# Minibinder design review: DUF2087 domain-containing protein

The target is a DUF2087 domain-containing protein from Nocardioidaceae.

Target sequence: MEDREMLKRFFSPEGRLLQMPTRHLKRRAVLDHVAQRFEPGLTYAESEVDAVLKGIHDDHAALRRYLVDEGFLTREDNVYWRSGGTVEV

Starting binder sequence: MRRSLSRRVRRQLRRMLESPPGTEANRAFYKQVLRKLRKAKREGKLQDPEDLEILDRFKEVVSQ

Computed backbone of the complex, before any changes:
């Protein structure tokens, strides 16, 4: 299944996450899509990350934790940056 | 057919190179970019000298 077709099942037209996939590969695809909101090479305060994620999911802290745990964002001293996910070249 | 990186992508990749690449997570991320830049070069989509310089910088960072 193409990632774009699969992602339509998990996101509303407005871009809110409707449900987190239970299967790891699908979950990583969802997280990769969310990670695209963060630009490689920039750093973000935790409040800036949370502001983005609040627009995507009610439990933004859980979503942030997933992004860090799965390697899409890296955190050091409450500073975050993109360290994974698809980069288009 | 595009033969160079877009202005946005070029800026993004330069920002990545200026970030400290000291963690293991960053290394894997840079390897993804290097792989894609090499592919673009093989396909004739990376001919601008400025973009070839960016490719070389990613090679250096990954080899550290």
């Amino acid at each position: 299944m193409e990632d774009r077709e699969m992602l339509k099942r998990f996101f509303s037209p407005e871009g809110r996450l409707l449900q987190m996939p239970t299967r790891h590969l699908k979950r990583r695809a969802v997280l990769d899509h969310v990670a695209q909101r963060f630009e490689p090479g920039l750093t973000y305060a935790e409040s800036e990350v949370d502001a983005v994620l609040k627009g995507i999911h009610d439990d933004h802290a859980a979503l942030r934790r997933y992004l860090v745990d799965e390697g899409f964002l890296t955190r050091e001293d409450n500073v975050y940056w993109r360290s994974g996910g698809t980069v288009e070249v | 057919m595009r033969r160079s990186l877009s202005r946005r992508v070029r800026r993004q990749l330069r920002r990545m190179l200026e970030s400290p690449p000291g963690t293991e997570a960053n290394r894997a991320f840079y390897k993804q970019v290097l792989r894609k830049l090499r592919k673009a070069k093989r396909e004739g989509k990376l001919q601008d000298p400025e973009d070839l310089e960016i490719l070389d910088r990613f090679k250096e960072v990954v080899s550290q």

Every structure described here is a computed model of the binder with its target, and every outcome is a prediction, not a measurement.

## Trial 1: Arg15 to Val

Changing the binder's Arg15 to Val reduces predicted binding. From helix 1, the arginine forms a salt bridge with target Glu39 and lies against target Gly41 and Leu42. Valine is short and uncharged, and keeps only the Gly41 contact, so the loss probably reflects both charge and reach. The starting design remains the current lead.

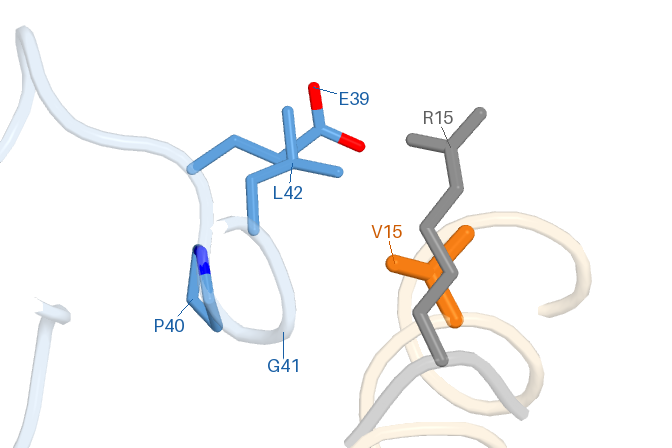
Arg15 to Val beside target Glu39, Pro40, Gly41 and Leu42, with the old side chain gray, the new one orange and target residues blue. Throughout, dashed lines are the polar contacts of just the one model drawn; the discussion ignores those that don't recur across predictions.

## Trial 2: Arg8 to Lys

With binder Arg8 changed to Lys, predicted binding is essentially unchanged. Neither side chain makes a lasting contact with the target from this helix 1 position, and the positive charge is preserved. The edit is not kept.

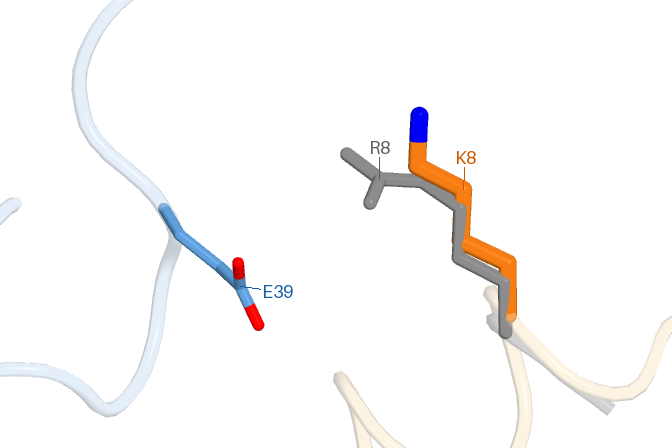
Arg8 to Lys, shown with target Glu39.

## Trial 3: Leu5 to Lys and Ser19 to Glu

Two edits in the binder's loops, Leu5 to Lys and Ser19 to Glu, together reduce predicted binding. Position 5 trades a hydrophobic contact with target Val89 for packing and a salt bridge with target Glu88. Position 19 only grazes target Gly41, before and after. An exposed salt bridge may be a poor substitute for nonpolar packing, but the added charge at position 19 could also be responsible. Both edits are dropped.

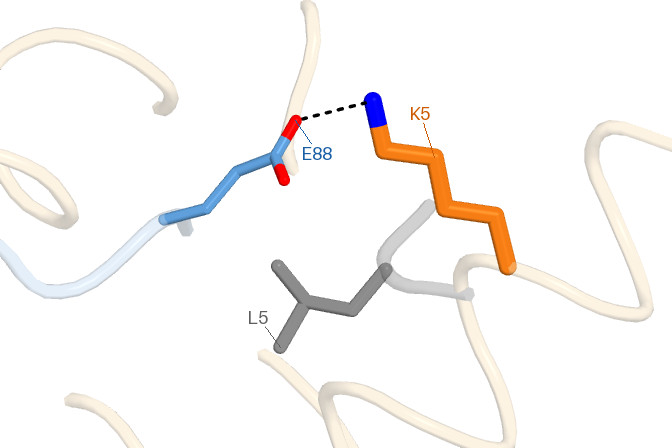
Leu5 to Lys beside target Glu88, with the old binder laid onto the new pose.

## Trial 4: Leu5 to Ala and Phe29 to Trp

Predicted binding is reduced when the binder takes Leu5 to Ala and Phe29 to Trp. Alanine loses the contact with target Val89. On helix 2, tryptophan covers the same target residues as phenylalanine (Pro40, Arg82, Ser83, Gly84 and Val87) and adds a hydrogen bond to the target's Gly85 backbone.

The surrounding contacts also shift. Binder Val9, Leu13 and Pro20 now meet target Glu88, Val89 and Trp81, respectively, while binder Arg15 and Met16 lose their packing along target Pro40 to Leu42. The larger ring may be displacing helix 1, although its effect cannot be separated from the alanine's. Neither edit is carried forward.

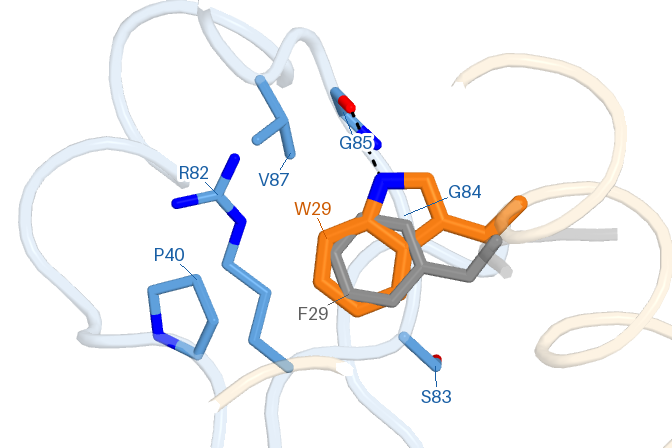
Phe29 to Trp among target Pro40, Arg82, Ser83, Gly84, Gly85 and Val87.

## Trial 5: Arg15 to Tyr and Leu37 to Trp

Combining Arg15 to Tyr with Leu37 to Trp in the binder greatly reduces predicted binding. The variant cannot be placed reliably on the target, so its contacts are unknown. Tyrosine cannot reproduce the salt bridge to target Glu39, and tryptophan may be too bulky where the helix 2 leucine meets target Val89. Either could contribute, and the current lead stands.

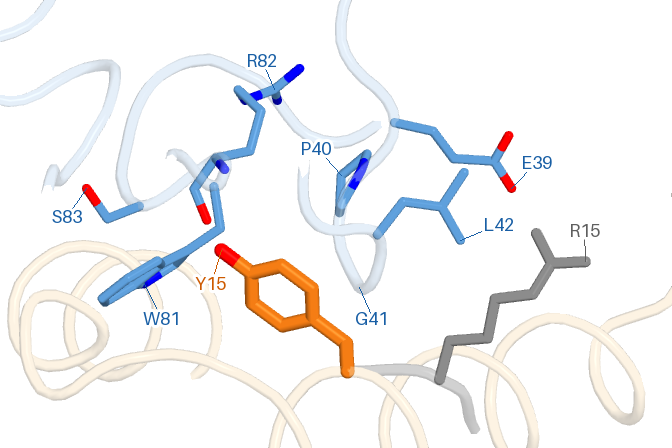
Arg15 to Tyr near target Glu39 to Leu42 and Trp81 to Ser83, with the variant laid onto the earlier design's pose.

## Trial 6: Phe29 to Trp and Gln32 to Phe

The binder edits Phe29 to Trp and Gln32 to Phe, both on helix 2, leave predicted binding sharply reduced. Tryptophan again keeps its packing and bonds to the backbone of target Gly85. At position 32, glutamine's hydrogen bonds to the backbone of target Gly85 and Val87 give way to glancing contacts from a ring with no polar group.

Binder Asn26 and Lys36 also lose their hydrogen bonds to target Trp81 and Val87, though binder Gln12 gains one to target Glu39. The loss of polar contacts along helix 2 is a plausible cause, and the pair is discarded.

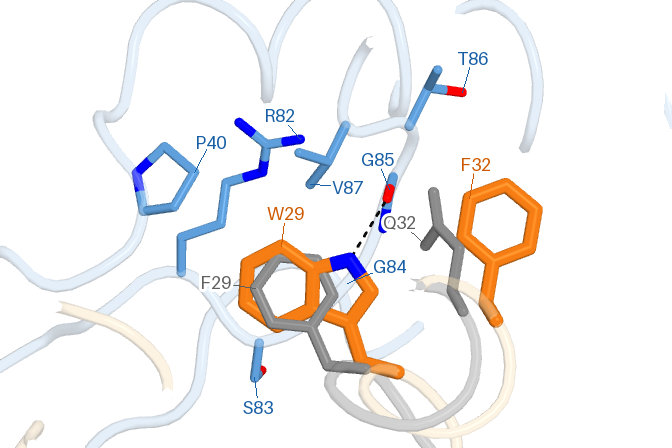
Phe29 to Trp and Gln32 to Phe, with target Pro40 and Arg82 through Val87.

## Trial 7: Asn26 to Asp and Lys45 to Arg

Changing binder Asn26 to Asp and Lys45 to Arg improves predicted binding. Aspartate keeps the hydrogen bond from helix 2 to target Trp81, and its carboxylate may be a better acceptor for the indole NH. In a binder loop, Arg45 brushes target Val89, where lysine had no stable contact, while binder Leu5 loses its packing on Val89. These modest changes do not clearly explain the gain, and neither edit can be credited alone. Both enter the current lead.

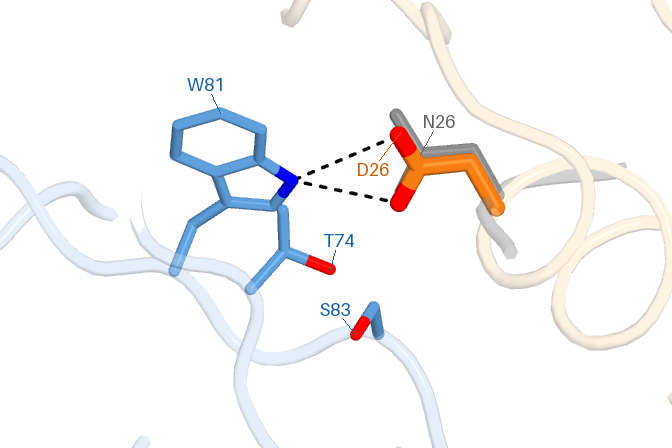
Asn26 to Asp, shown with target Thr74, Trp81 and Ser83.

## Trial 8: Gln32 to Leu

The binder edit Gln32 to Leu reduces predicted binding relative to the current lead. Leucine is similar in size but has no amide, so the bonds to the backbone of target Gly85 and Val87 disappear, leaving a faint contact with Gly85. Binder Lys36 also loses its bond to target Val87. A new hydrogen bond from binder Arg45 to the target's Val89 backbone apparently does not compensate, and glutamine stays.

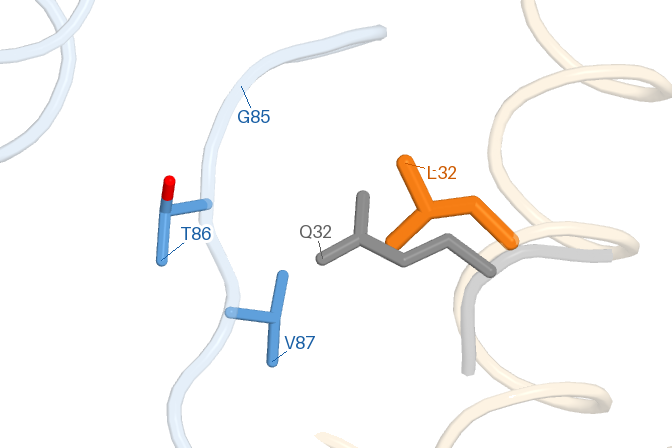
Gln32 to Leu beside target Gly85, Thr86 and Val87.

## Trial 9: Arg11 to Gln

Changing binder Arg11 to Gln leaves predicted binding about the same. This helix 1 arginine only skims target Glu39, and glutamine makes no persistent contact. Unlike binder Arg15, it has no salt bridge to lose, which may explain the tolerance. The edit is not adopted.

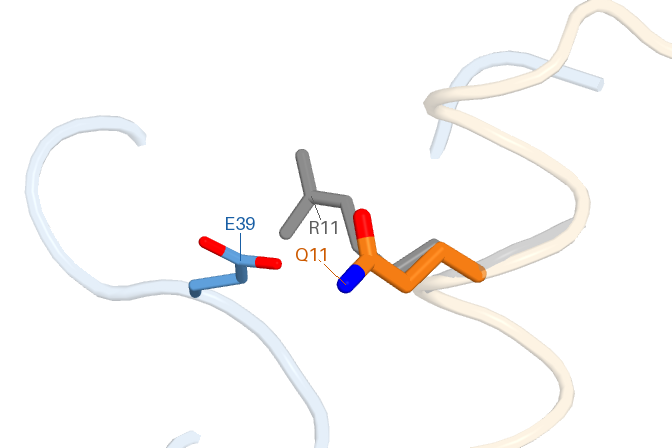
Arg11 to Gln, shown with target Glu39.

## Trial 10: Arg11 to Val

With binder Arg11 changed to Val, predicted binding is again effectively unchanged. Valine also gives up the marginal contact with target Glu39. Tolerance of both a polar and a branched nonpolar replacement suggests that this position contributes little to the interface. The current lead keeps arginine.

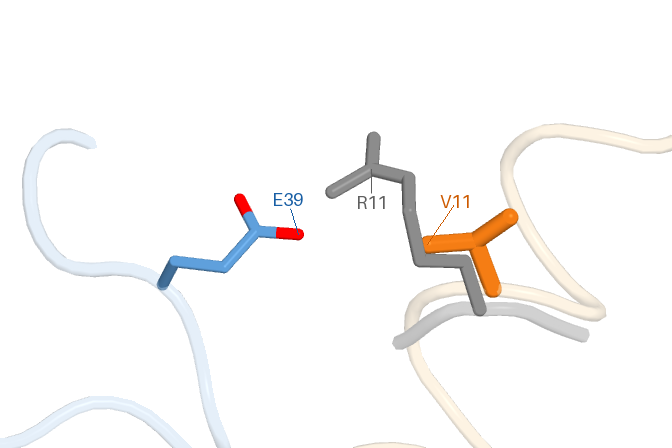
Arg11 to Val, shown with target Glu39.

## Trial 11: Leu13 to Asn and Arg15 to Leu

Leu13 to Asn and Arg15 to Leu, both on the binder's helix 1, greatly reduce predicted binding. Leucine at position 15 still rests against target Gly41 and Leu42 but cannot pair with Glu39. Position 13 loses its light contact with target Val89, and binder Leu37 comes away from that residue as binder Val9 moves onto it. Packing without charge seems insufficient at position 15, though the asparagine may also unsettle the helix. Both edits are dropped.

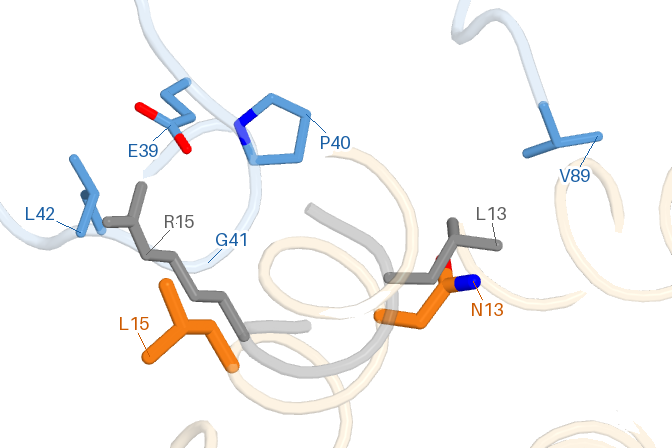
Arg15 to Leu and Leu13 to Asn, with target Glu39 through Leu42 and Val89.

## Trial 12: Ala25 to Pro

Predicted binding holds roughly level when binder Ala25 is changed to Pro. A slight contact with target Ser83 disappears, as does the hydrogen bond from binder Asp26 to target Trp81, while binder Pro21 settles against Trp81. These changes may offset each other, and proline is generally easier to accommodate near the start of a helix, as here in helix 2. The edit is not retained.

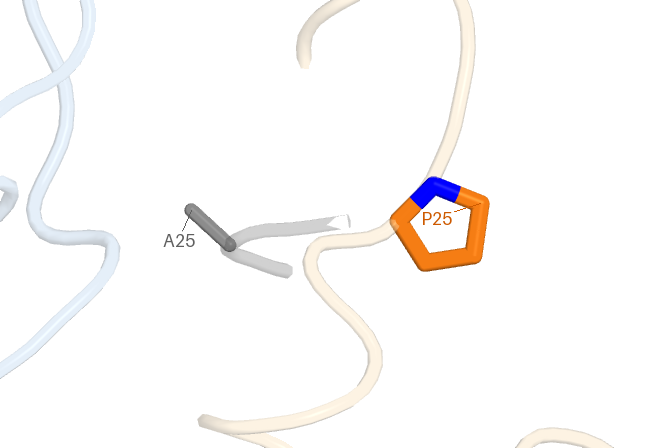
Ala25 to Pro, with the old binder laid onto the new pose and no target residue near enough to draw.

## Trial 13: Arg15 to Phe

On its own, the binder edit Arg15 to Phe strongly reduces predicted binding. The ring lies against target Glu39 without balancing its charge, and the contacts with target Gly41 and Leu42 are gone. Together with the earlier replacements, this suggests that the site calls for a long, positively charged side chain. Arginine stays.

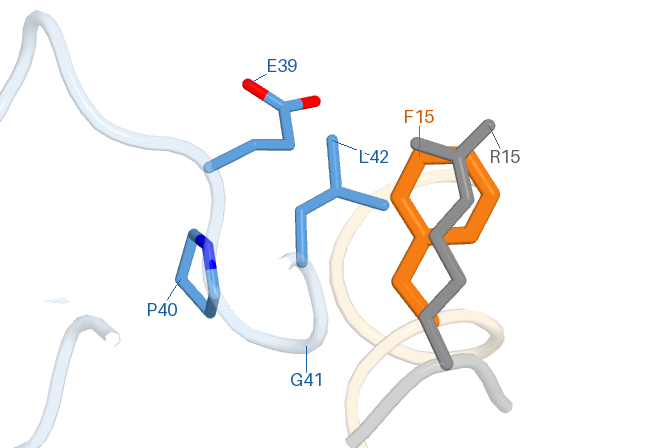
Arg15 to Phe beside target Glu39, Pro40, Gly41 and Leu42.

## Trial 14: Gln32 to Ile

Changing binder Gln32 to Ile brings a large reduction in predicted binding. Isoleucine loses the hydrogen bonds to the backbone of target Gly85 and Val87 and makes no stable contact in their place. Phenylalanine and leucine lose the same bonds, which points to the amide as the important feature. The current lead is kept.

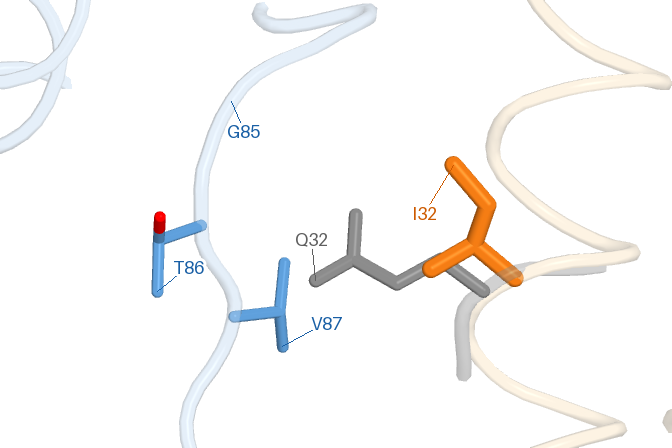
Gln32 to Ile, shown with target Gly85, Thr86 and Val87.

## Trial 15: Gln12 to Met

Predicted binding is improved by changing binder Gln12 to Met. In the current lead, this helix 1 glutamine packs only against target Pro40, whereas methionine also reaches target Glu39 and Val87. Its flexible, nonpolar chain probably fits better between the proline and valine. Target Val89 also gains packing from binder Val9 and a backbone hydrogen bond from binder Arg45. The variant becomes the current lead.

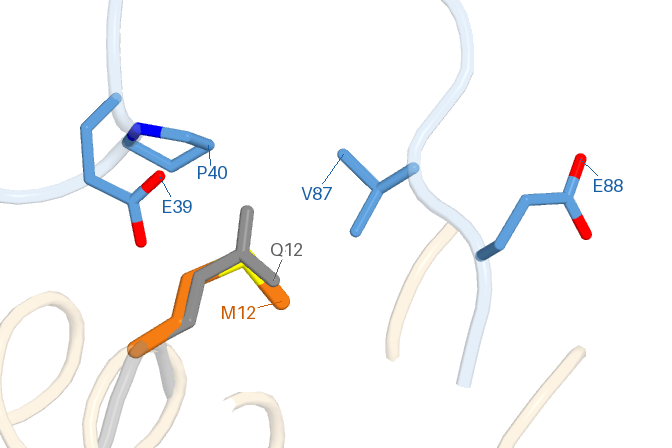
Gln12 to Met among target Glu39, Pro40, Val87 and Glu88.

## Trial 16: Gly22 to Lys

Gly22 to Lys, in the loop between the binder's first two helices, improves predicted binding. Glycine makes no lasting contact, while lysine forms a salt bridge with target Glu76 and lies against target Trp81. A hydrocarbon chain with a charged tip appears well matched to this aromatic and acidic pair. Binder Leu5 also regains target Val89, and binder Ser19 hydrogen-bonds to the backbone of target Gly41. The edit is kept.

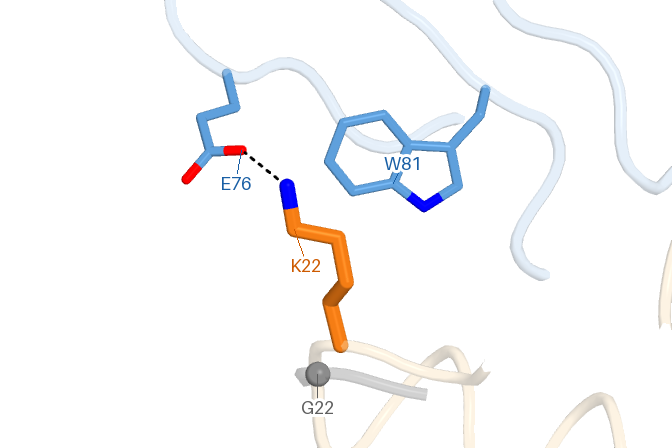
Gly22 to Lys beside target Glu76 and Trp81.

## The final design

The best design carries Gln12 to Met, Gly22 to Lys, Asn26 to Asp and Lys45 to Arg. Its predicted binding is greatly improved over the start, and its interface is modeled with confidence.

Final binder sequence: MRRSLSRRVRRMLRRMLESPPKTEADRAFYKQVLRKLRKAKREGRLQDPEDLEILDRFKEVVSQ

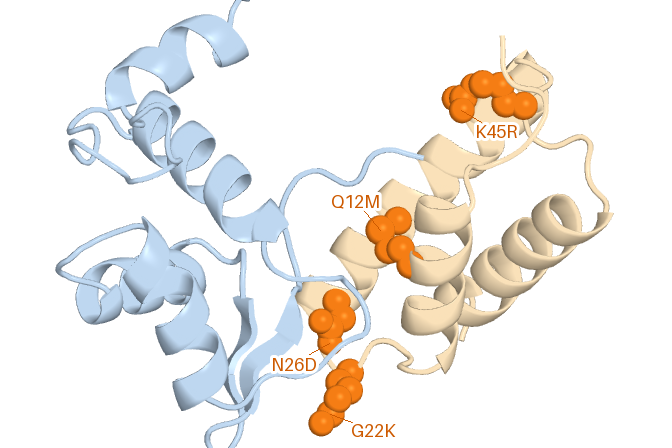
The final complex, with the target pale blue, the binder pale orange and side chains that differ from the start as orange spheres.

## What this target wants from a binder

Along the target's Glu39 to Leu42 loop, the predictions favor arginine at binder position 15 to pair with Glu39. Nearby, target Pro40 and Val87 suit nonpolar cover, supplied by binder Met12, Met16, Phe29 and Val33. Along the target's C-terminal tail, the models favor hydrogen bonds to the backbone, most clearly from binder Gln32, joined by Lys36 and Arg45, while binder Leu5, Val9 and Leu37 pack around target Val89.

At the target's strands, the predictions favor a long, positive side chain at binder position 22, reaching Glu76 and Trp81. Binder Asp26 offers Trp81 a hydrogen-bond acceptor, though its benefit is seen only together with Arg45.

The predictions argue against hydrophobic or aromatic replacements at binder positions 15 and 32. Tryptophan at 29 or 37 and replacements of binder Leu5 or Leu13 deserve caution, although each appears only in a paired trial. Binder positions 8, 11 and 25 tolerate the substitutions tried, with no predicted gain.